Substitutions in a nanobody designed against conjugal transfer protein TrbH

The nanobody covered a β-sheet face of TrbH from Desulfovibrionales, together with adjoining loops. This surface combined exposed leucine and tyrosine side chains with several arginines and a few acidic residues. All structures and effects on binding described here were computed predictions, and none was measured.

Target sequence: MRRIAFVFLLLCLAACARRMPSGPSWCAAEPPAGTAAIAEDAVALLAATYPPGHTSIHLEPAQAGQDENAFAAALESGLRAKGFRIATAPGKALTLAYTLDALEENVWYLRLRLSDGKTFARTYSSGGEPEAGRSLGVRP

Starting nanobody sequence: QVQLVESGGGLVQVGGSLRLSCVVSGSIDDNADIGWYRQAPGKRREMVADIFDDGGTNYAGSVKGRFTISRDNAKKTSYLQMNNVKPEDTGVYYCRLYDFGGYWGQGTQVTVSS

The two are predicted to dock like this:
């Protein structure tokens, strides 16, 4: 009986650790054709705010089973190409959580959340172009 | 858990005004990005307006100039001011939180009568 209770307790802890609290990243299961362009714009936004050569970034993983998402791969590759260091653990690095999700058939929402409290959000067409008829406001 | 609750729906005469509210509660930042959507009977749910945490706004063409979205971050509330309402504005109005895979309220009915 105590061994069964231990297993249930460990499973509950693992299940809780897999929840998506207000910090985790999120990516739709089928990201848009313009994913690479959206990731490139995300890198540009970050580089305009943080000096790449002096900034380490820890990418917050997406929900369980999303480790191979195309957006995360494009984002990491772009950040490295821009000169950012990608940390394998949070440590002293700036933690970056992202959301990439569809609002409508041809409208995609990107949000970037940084551990220093800054956020960025933009909407894009499925082709990865910033949406011309919607607000493109830059948020600190 | 995040919850969104809409209120302020009801009957309104053509050309009249109505104000909807969406209160966000739960373990999330009080600076969420919020959209308002509506669904008329037999139609798809459609975006009406949205507001980002910095105050940036967007409107569907069918409501631009008539509806105004706003927010009060201290109250974790978004408002949709509906002016000069038309019969085609009849439907269930939902608020949506854009982040974390999306969350929806249960909706509030708006009925425009002649």
């Amino acid at each position: 009986m105590r061994r069964i209770a231990f297993v249930f307790l460990l499973l509950c802890l693992a299940a809780c650790a897999r929840r998506m609290p207000s910090g985790p990243s999120w990516c739709a299961a089928e990201p848009p054709a313009g994913t690479a362009a959206i990731a490139e714009d995300a890198v540009a936004l970050l580089a305009a705010t943080y000096p790449p050569g002096h900034t380490s970034i820890h990418l917050e993983p997406a929900q369980a089973g999303q480790d191979e998402n195309a957006f995360a791969a494009a984002l990491e590759s772009g950040l490295r190409a821009k000169g950012f260091r990608i940390a394998t653990a949070p440590g002293k690095a700036l933690t970056l959580a992202y959301t990439l999700d569809a609002l409508e058939e041809n409208v995609w929402y990107l949000r970037l959340r940084l551990s220093d409290g800054k956020t960025f959000a933009r909407t894009y067409s499925s082709g990865g172009e910033p949406e011309a008829g919607r607000s493109l406001g830059v948020r600190p | 858990q995040v919850q969104l609750v809409e209120s302020g729906g009801g009957l309104v005469q053509v050309g009249g005004s109505l104000r909807l509210s969406c209160v966000v509660s739960g373990s999330i930042d009080d600076n969420a990005d919020i959209g308002w959507y509506r669904q008329a009977p037999g139609k798809r749910r459609e975006m009406v307006a949205d507001i980002f945490d910095d105050g940036g706004t967007n409107y569907a063409g069918s409501v631009k100039g008539r509806f105004t979205i706003s927010r009060d971050n201290a109250k974790k509330t978004s408002y949709l001011q509906m002016n000069n309402v038309k019969p085609e504005d009849t439907g269930v109005y939902y608020c949506r939180l854009y982040d974390f895979g999306g969350y929806w309220g249960q909706g509030t009915q708006v009925t425009v009568s002649s």

Residues are numbered sequentially along each chain, without an antibody numbering scheme. Each step modified the current lead, initially the starting nanobody.

1. Phe52Tyr, Asp54Leu, Asp99Pro and Gly102Asp were introduced together. In CDR2, Phe52 had rested against target Tyr109 and Ala121; in CDR3, Asp99 had hydrogen-bonded to target Thr99 and formed salt bridges with Arg111 and Arg113. Asp54 and Gly102 had been peripheral. The variant's predicted engagement with the target faded sharply. No reliable pose emerged. Proline may have distorted CDR3, but no single substitution could be blamed.

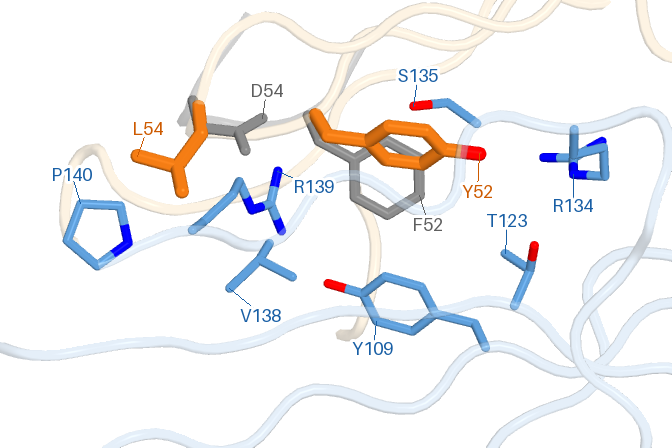
Phe52Tyr and Asp54Leu overlaid on the earlier pose, with old side chains gray, new ones orange and target residues, including Tyr109, Arg134 and Arg139, blue. Only one of the repeated predictions is pictured each time, with dashes for its possible hydrogen bonds; the description keeps to bonds found in a majority of the models.

2. Gly102Ser changed a CDR3 residue that had only grazed target Asp101. With serine introduced, predicted affinity fell steeply. The binder could not be placed with confidence, and so slight an original contact did not explain the loss.

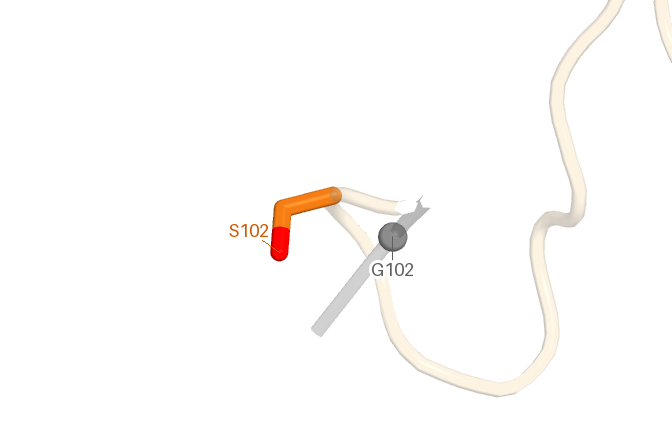
Gly102Ser overlaid on the earlier pose, with no target residue near enough to draw.

3. Ile28Ala, Thr57Tyr, Asn58His and Tyr98Lys spanned all three CDRs. Asn58 had lain against target Arg134, and Tyr98 against target Leu103 and Tyr109; the other two had made little or no contact. With these substitutions, the binder was predicted to hold the target far less firmly. Its position became uncertain. Lysine may have suited the hydrophobic patch poorly, although its effect was not isolated.

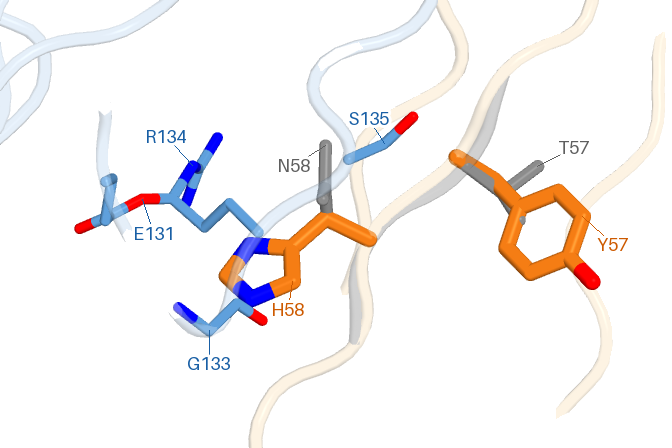
Asn58His and Thr57Tyr overlaid on the earlier pose near target Arg134 and Ser135.

4. Asp33Tyr replaced a CDR1 aspartate that had hydrogen-bonded to target Tyr109 and paired with target Arg111. Modelled engagement of the target waned greatly. No dependable pose remained, suggesting that the otherwise unchanged starting nanobody could not compensate for the lost polar contacts or accommodate the ring.

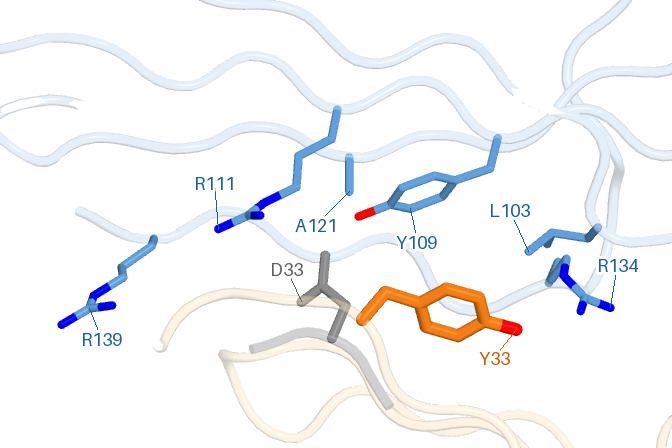
Asp33Tyr with target Leu103, Tyr109 and Arg111.

5. Gly56Lys added a long, basic side chain where CDR2 had brushed target Ser135. The computed verdict was a roughly equivalent binder, and the starting nanobody remained the current lead. Lysine leaned on that serine, a contact probably too peripheral to matter.

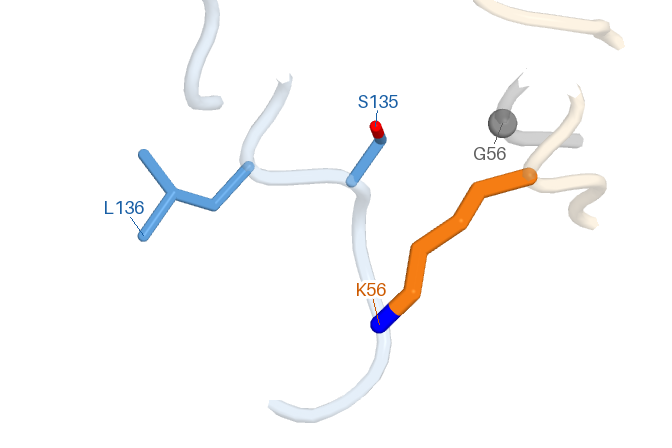
Gly56Lys with target Ser135 and Leu136.

6. Asp33Tyr, Gly56Thr, Tyr98Ile and Gly101Arg were combined. Asp33 had engaged target Tyr109 and Arg111, and Tyr98 target Leu103 and Tyr109; Gly56 had skimmed target Ser135, and Gly101 target Trp26 and Asp101. As a result of these substitutions, predicted affinity was gained, and all four entered the current lead. The pose shifted: Tyr33 covered target Leu103 and Tyr109, Ile98 met target Tyr109, and Arg101 lay against target Trp26, while Thr56 made no steady contact. Binder Asp29 and Asn31 now engaged target Arg111, and framework Tyr37 reached target Leu103, although some contacts disappeared, including the hydrogen bond from Asp99 to target Thr99. Since Asp33Tyr alone had fared badly, its companions presumably allowed an arrangement that fitted the ring and gave Arg111 other partners.

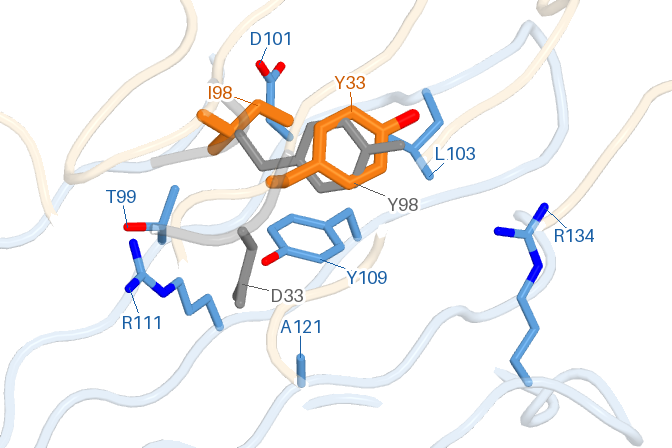
Tyr98Ile and Asp33Tyr with target Leu103, Tyr109 and Arg111.

7. Asn31Thr, Asp53Asn, Arg96Met and Arg101Phe were made together. Asn31 had hydrogen-bonded to target Arg111, with which Asp53 had formed a salt bridge. Arg96 had engaged target Asp101 and the Ala102 backbone, and Arg101 target Trp26. The variant's expected engagement faded markedly. No convincing pose was found. Removing several charges, two of them paired across the interface, was a plausible collective cause.

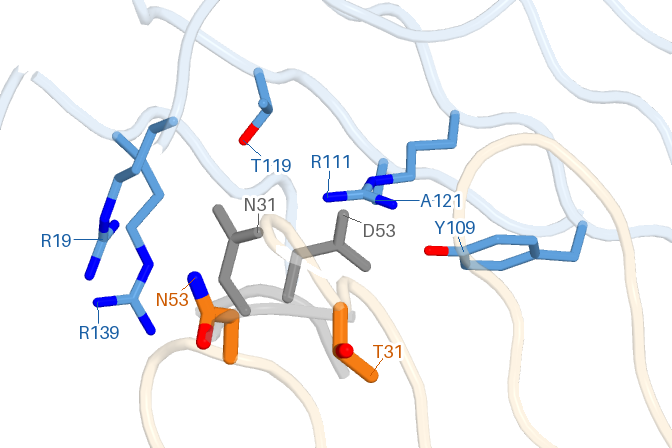
Asp53Asn and Asn31Thr overlaid on the earlier pose near target Tyr109, Arg111 and Arg139.

8. Arg101Phe alone changed the CDR3 residue lying against target Trp26. With phenylalanine introduced, computed affinity fell sharply. The ring touched target Pro24, Trp26 and Gln63, and binder Phe100 reached target Arg113, so lost packing did not explain the result. Arginine's charge may have mattered, perhaps through a cation–π interaction with the tryptophan.

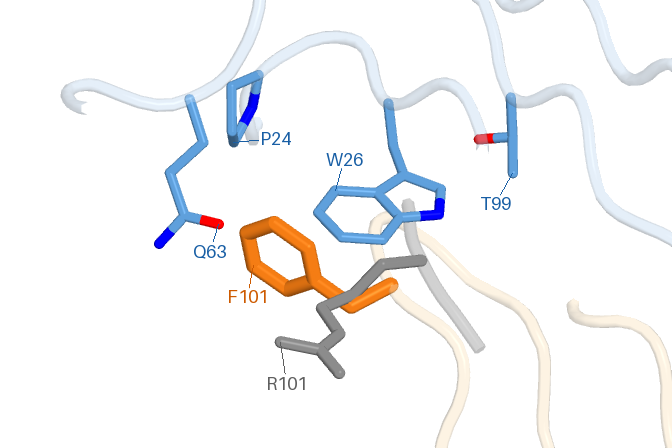
Arg101Phe with target Pro24, Trp26 and Gln63.

9. Asp99Ala shortened a CDR3 residue that had held target Arg111 through a salt bridge and a backbone hydrogen bond. With alanine, the binder was predicted to hold the target more firmly, and the substitution was kept. Ala99 only brushed target Thr99 and Arg111. In CDR1, Asp30 now paired with that arginine and Ala32 nestled against it, replacing the contacts of Asp29 and Asn31; Asp53 lost its hydrogen bond to target Tyr109. Removing one of several acids crowding a single arginine may have let the others settle more favorably.

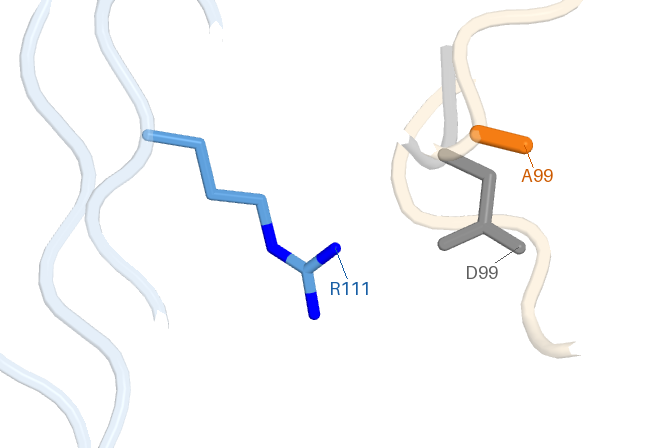
Asp99Ala with target Arg111.

10. Asp30Ile, Tyr33Arg, Asp53Thr and Gly102Glu were combined. Both aspartates had paired with target Arg111, and Asp53 also with target Arg139; Tyr33 had covered target Leu103, and Gly102 had grazed target Asp101. Predicted engagement of the target waned severely. The complex had no well-defined pose. Charge mismatch was a likely contributor, since acids were removed near target arginines and another was added beside a target aspartate.

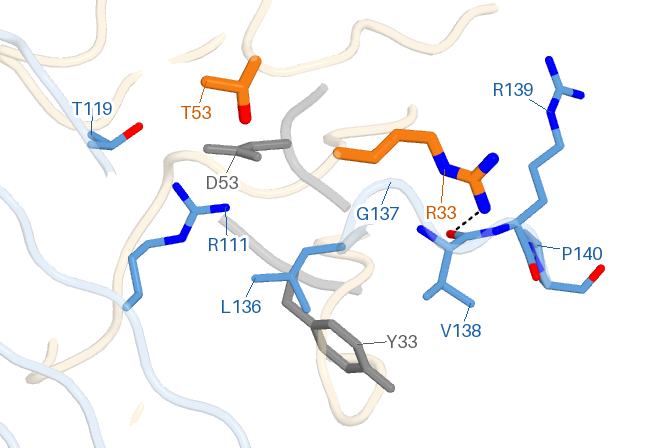
Asp53Thr and Tyr33Arg with target Arg111 and Arg139.

11. Arg96Val replaced a CDR3 arginine that had paired with target Asp101 and hydrogen-bonded to the target Ala102 backbone. The prediction indicated a roughly equivalent binder, and the substitution was not retained. Valine scarcely reached target Leu103, while framework Tyr37, Arg44 and Met47 rearranged their contacts around target Glu104 and Glu105, possibly offsetting the lost salt bridge.

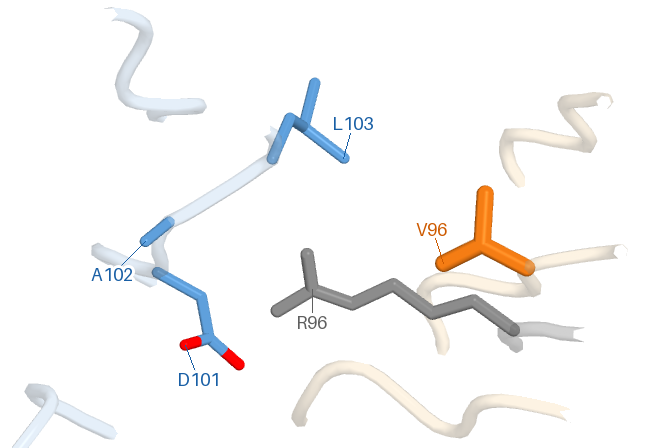
Arg96Val with target Asp101, Ala102 and Leu103.

12. Phe100Pro changed a CDR3 residue that had packed against target Gly23, Pro24 and Gln63, with a backbone hydrogen bond to target Thr99. As a result, much predicted affinity was lost. Proline kept the hydrogen bond and the Gly23 contact but lost the others, suggesting that an aromatic ring's reach was needed to span these target loops.

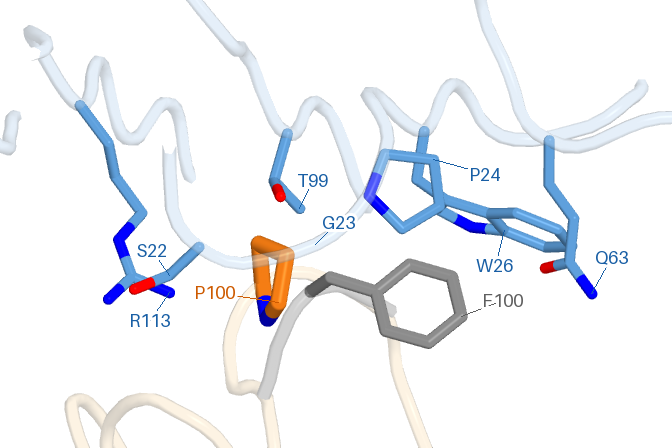
Phe100Pro with target Gly23, Pro24, Gln63 and Thr99.

13. Gly102Ser was made again, now in the current lead, where glycine still only grazed target Asp101. The variant's predicted engagement intensified, and serine was carried forward. It hydrogen-bonded to that aspartate, while binder Phe52 lost contact with target Thr123. The contrast with step 2 suggested that the intervening substitutions had positioned CDR3 so that a hydroxyl could reach the carboxylate.

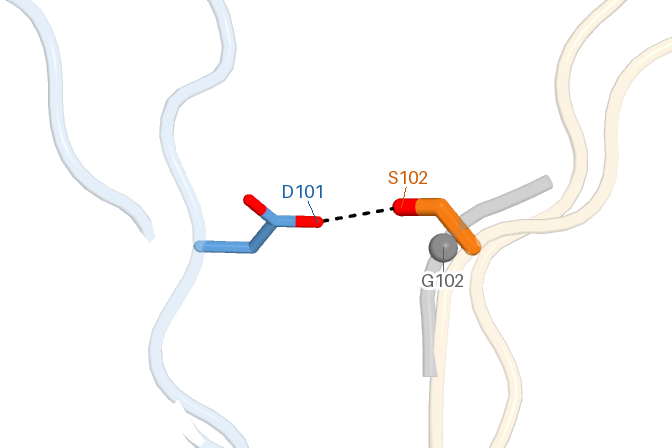
Gly102Ser with target Asp101.

14. Tyr33Leu, Asp53Leu, Asp54Glu and Ser102Lys were introduced together. Tyr33 had covered target Leu103, Asp53 had paired with target Arg111 and Arg139, Asp54 had skimmed the latter, and Ser102 had hydrogen-bonded to target Asp101. With these substitutions, modelled affinity fell steeply. No pose could be trusted. Loss of the Asp53 salt bridges may have contributed, but the effects were inseparable.

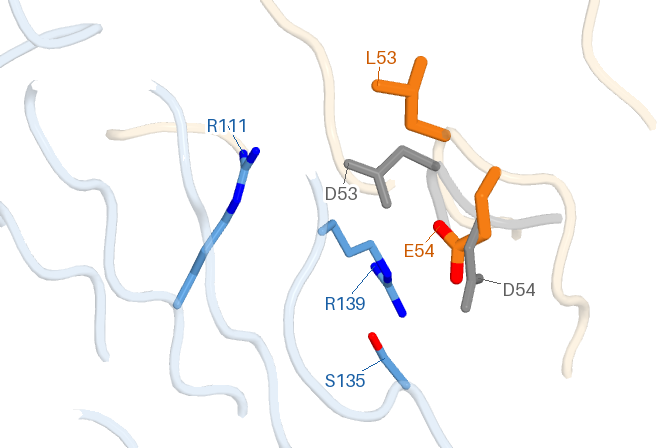
Asp54Glu and Asp53Leu with target Arg111, Ser135 and Arg139.

15. Phe100Tyr added a hydroxyl to the ring lying against target Gly23, Pro24, Trp26 and Gln63. The binder was predicted to hold the target about as firmly, and phenylalanine stayed. Tyrosine preserved the contacts and added a hydrogen bond to target Gln63, which perhaps only repaid the cost of removing water from the hydroxyl.

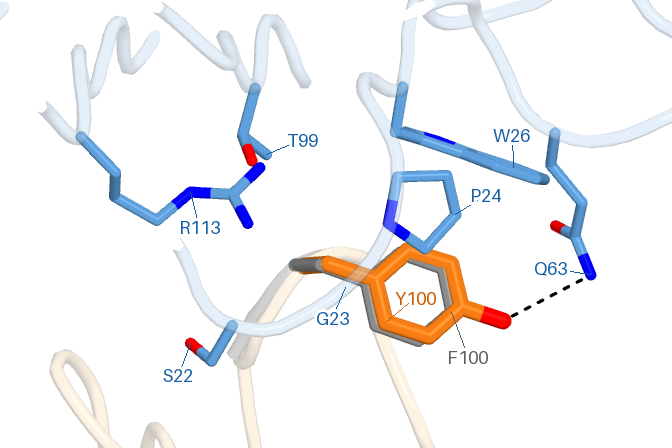
Phe100Tyr with target Gly23, Pro24, Trp26 and Gln63.

16. Arg101Trp replaced the binder arginine resting on target Trp26. Computed engagement of the target waned, and the current lead was unchanged. The new ring touched target Trp26 and Gln63, but binder Phe100 lost both contacts; Thr56 gained one with target Leu136. Tryptophan may have competed with its neighbor and, like phenylalanine, lacked arginine's charge.

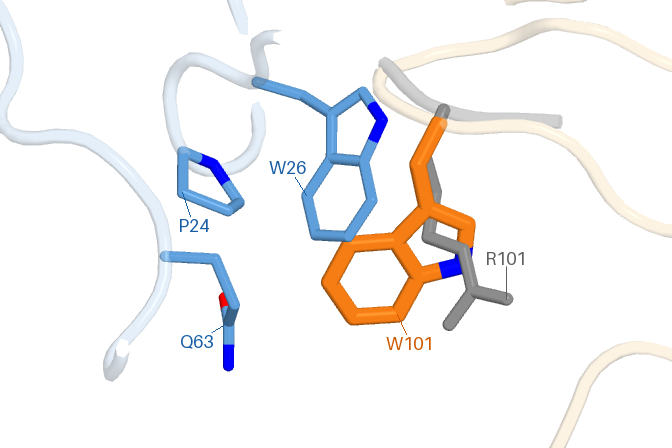
Arg101Trp with target Pro24, Trp26 and Gln63.

The best design came from step 13 and carried Asp33Tyr, Gly56Thr, Tyr98Ile, Asp99Ala, Gly101Arg and Gly102Ser. It had a confidently modelled interface and was predicted to bind far better than the starting nanobody.

Final nanobody sequence: QVQLVESGGGLVQVGGSLRLSCVVSGSIDDNAYIGWYRQAPGKRREMVADIFDDGTTNYAGSVKGRFTISRDNAKKTSYLQMNNVKPEDTGVYYCRLIAFRSYWGQGTQVTVSS

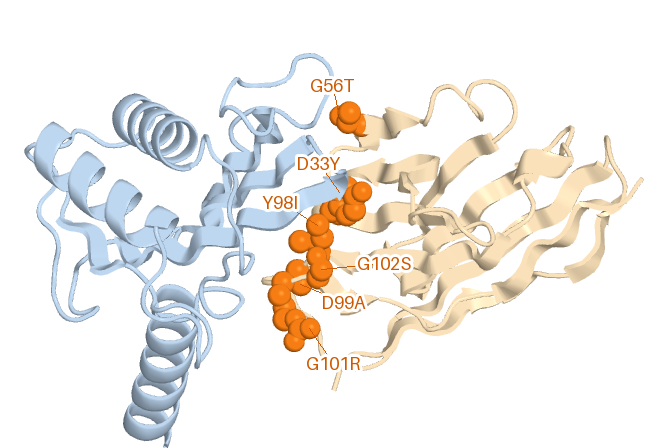
The final complex, with the target pale blue, the binder pale orange and side chains differing from the start as orange spheres.

The predictions favored a CDR3 with an aromatic ring at position 100 against the target loops, arginine at 101 against target Trp26, alanine over aspartate at 99 and, in the later pose, serine at 102 facing target Asp101. The favored interface also placed Tyr33, Phe52 and Ile98 over target Leu103 and Tyr109, and acids at binder positions 30, 50 and 53 opposite target Arg111, Arg134 and Arg139, although their individual contributions were not established. Binder positions 56 and 96 appeared more permissive. The predictions disfavored proline at 100, phenylalanine or tryptophan at 101, and combined substitutions that removed the acid at 53.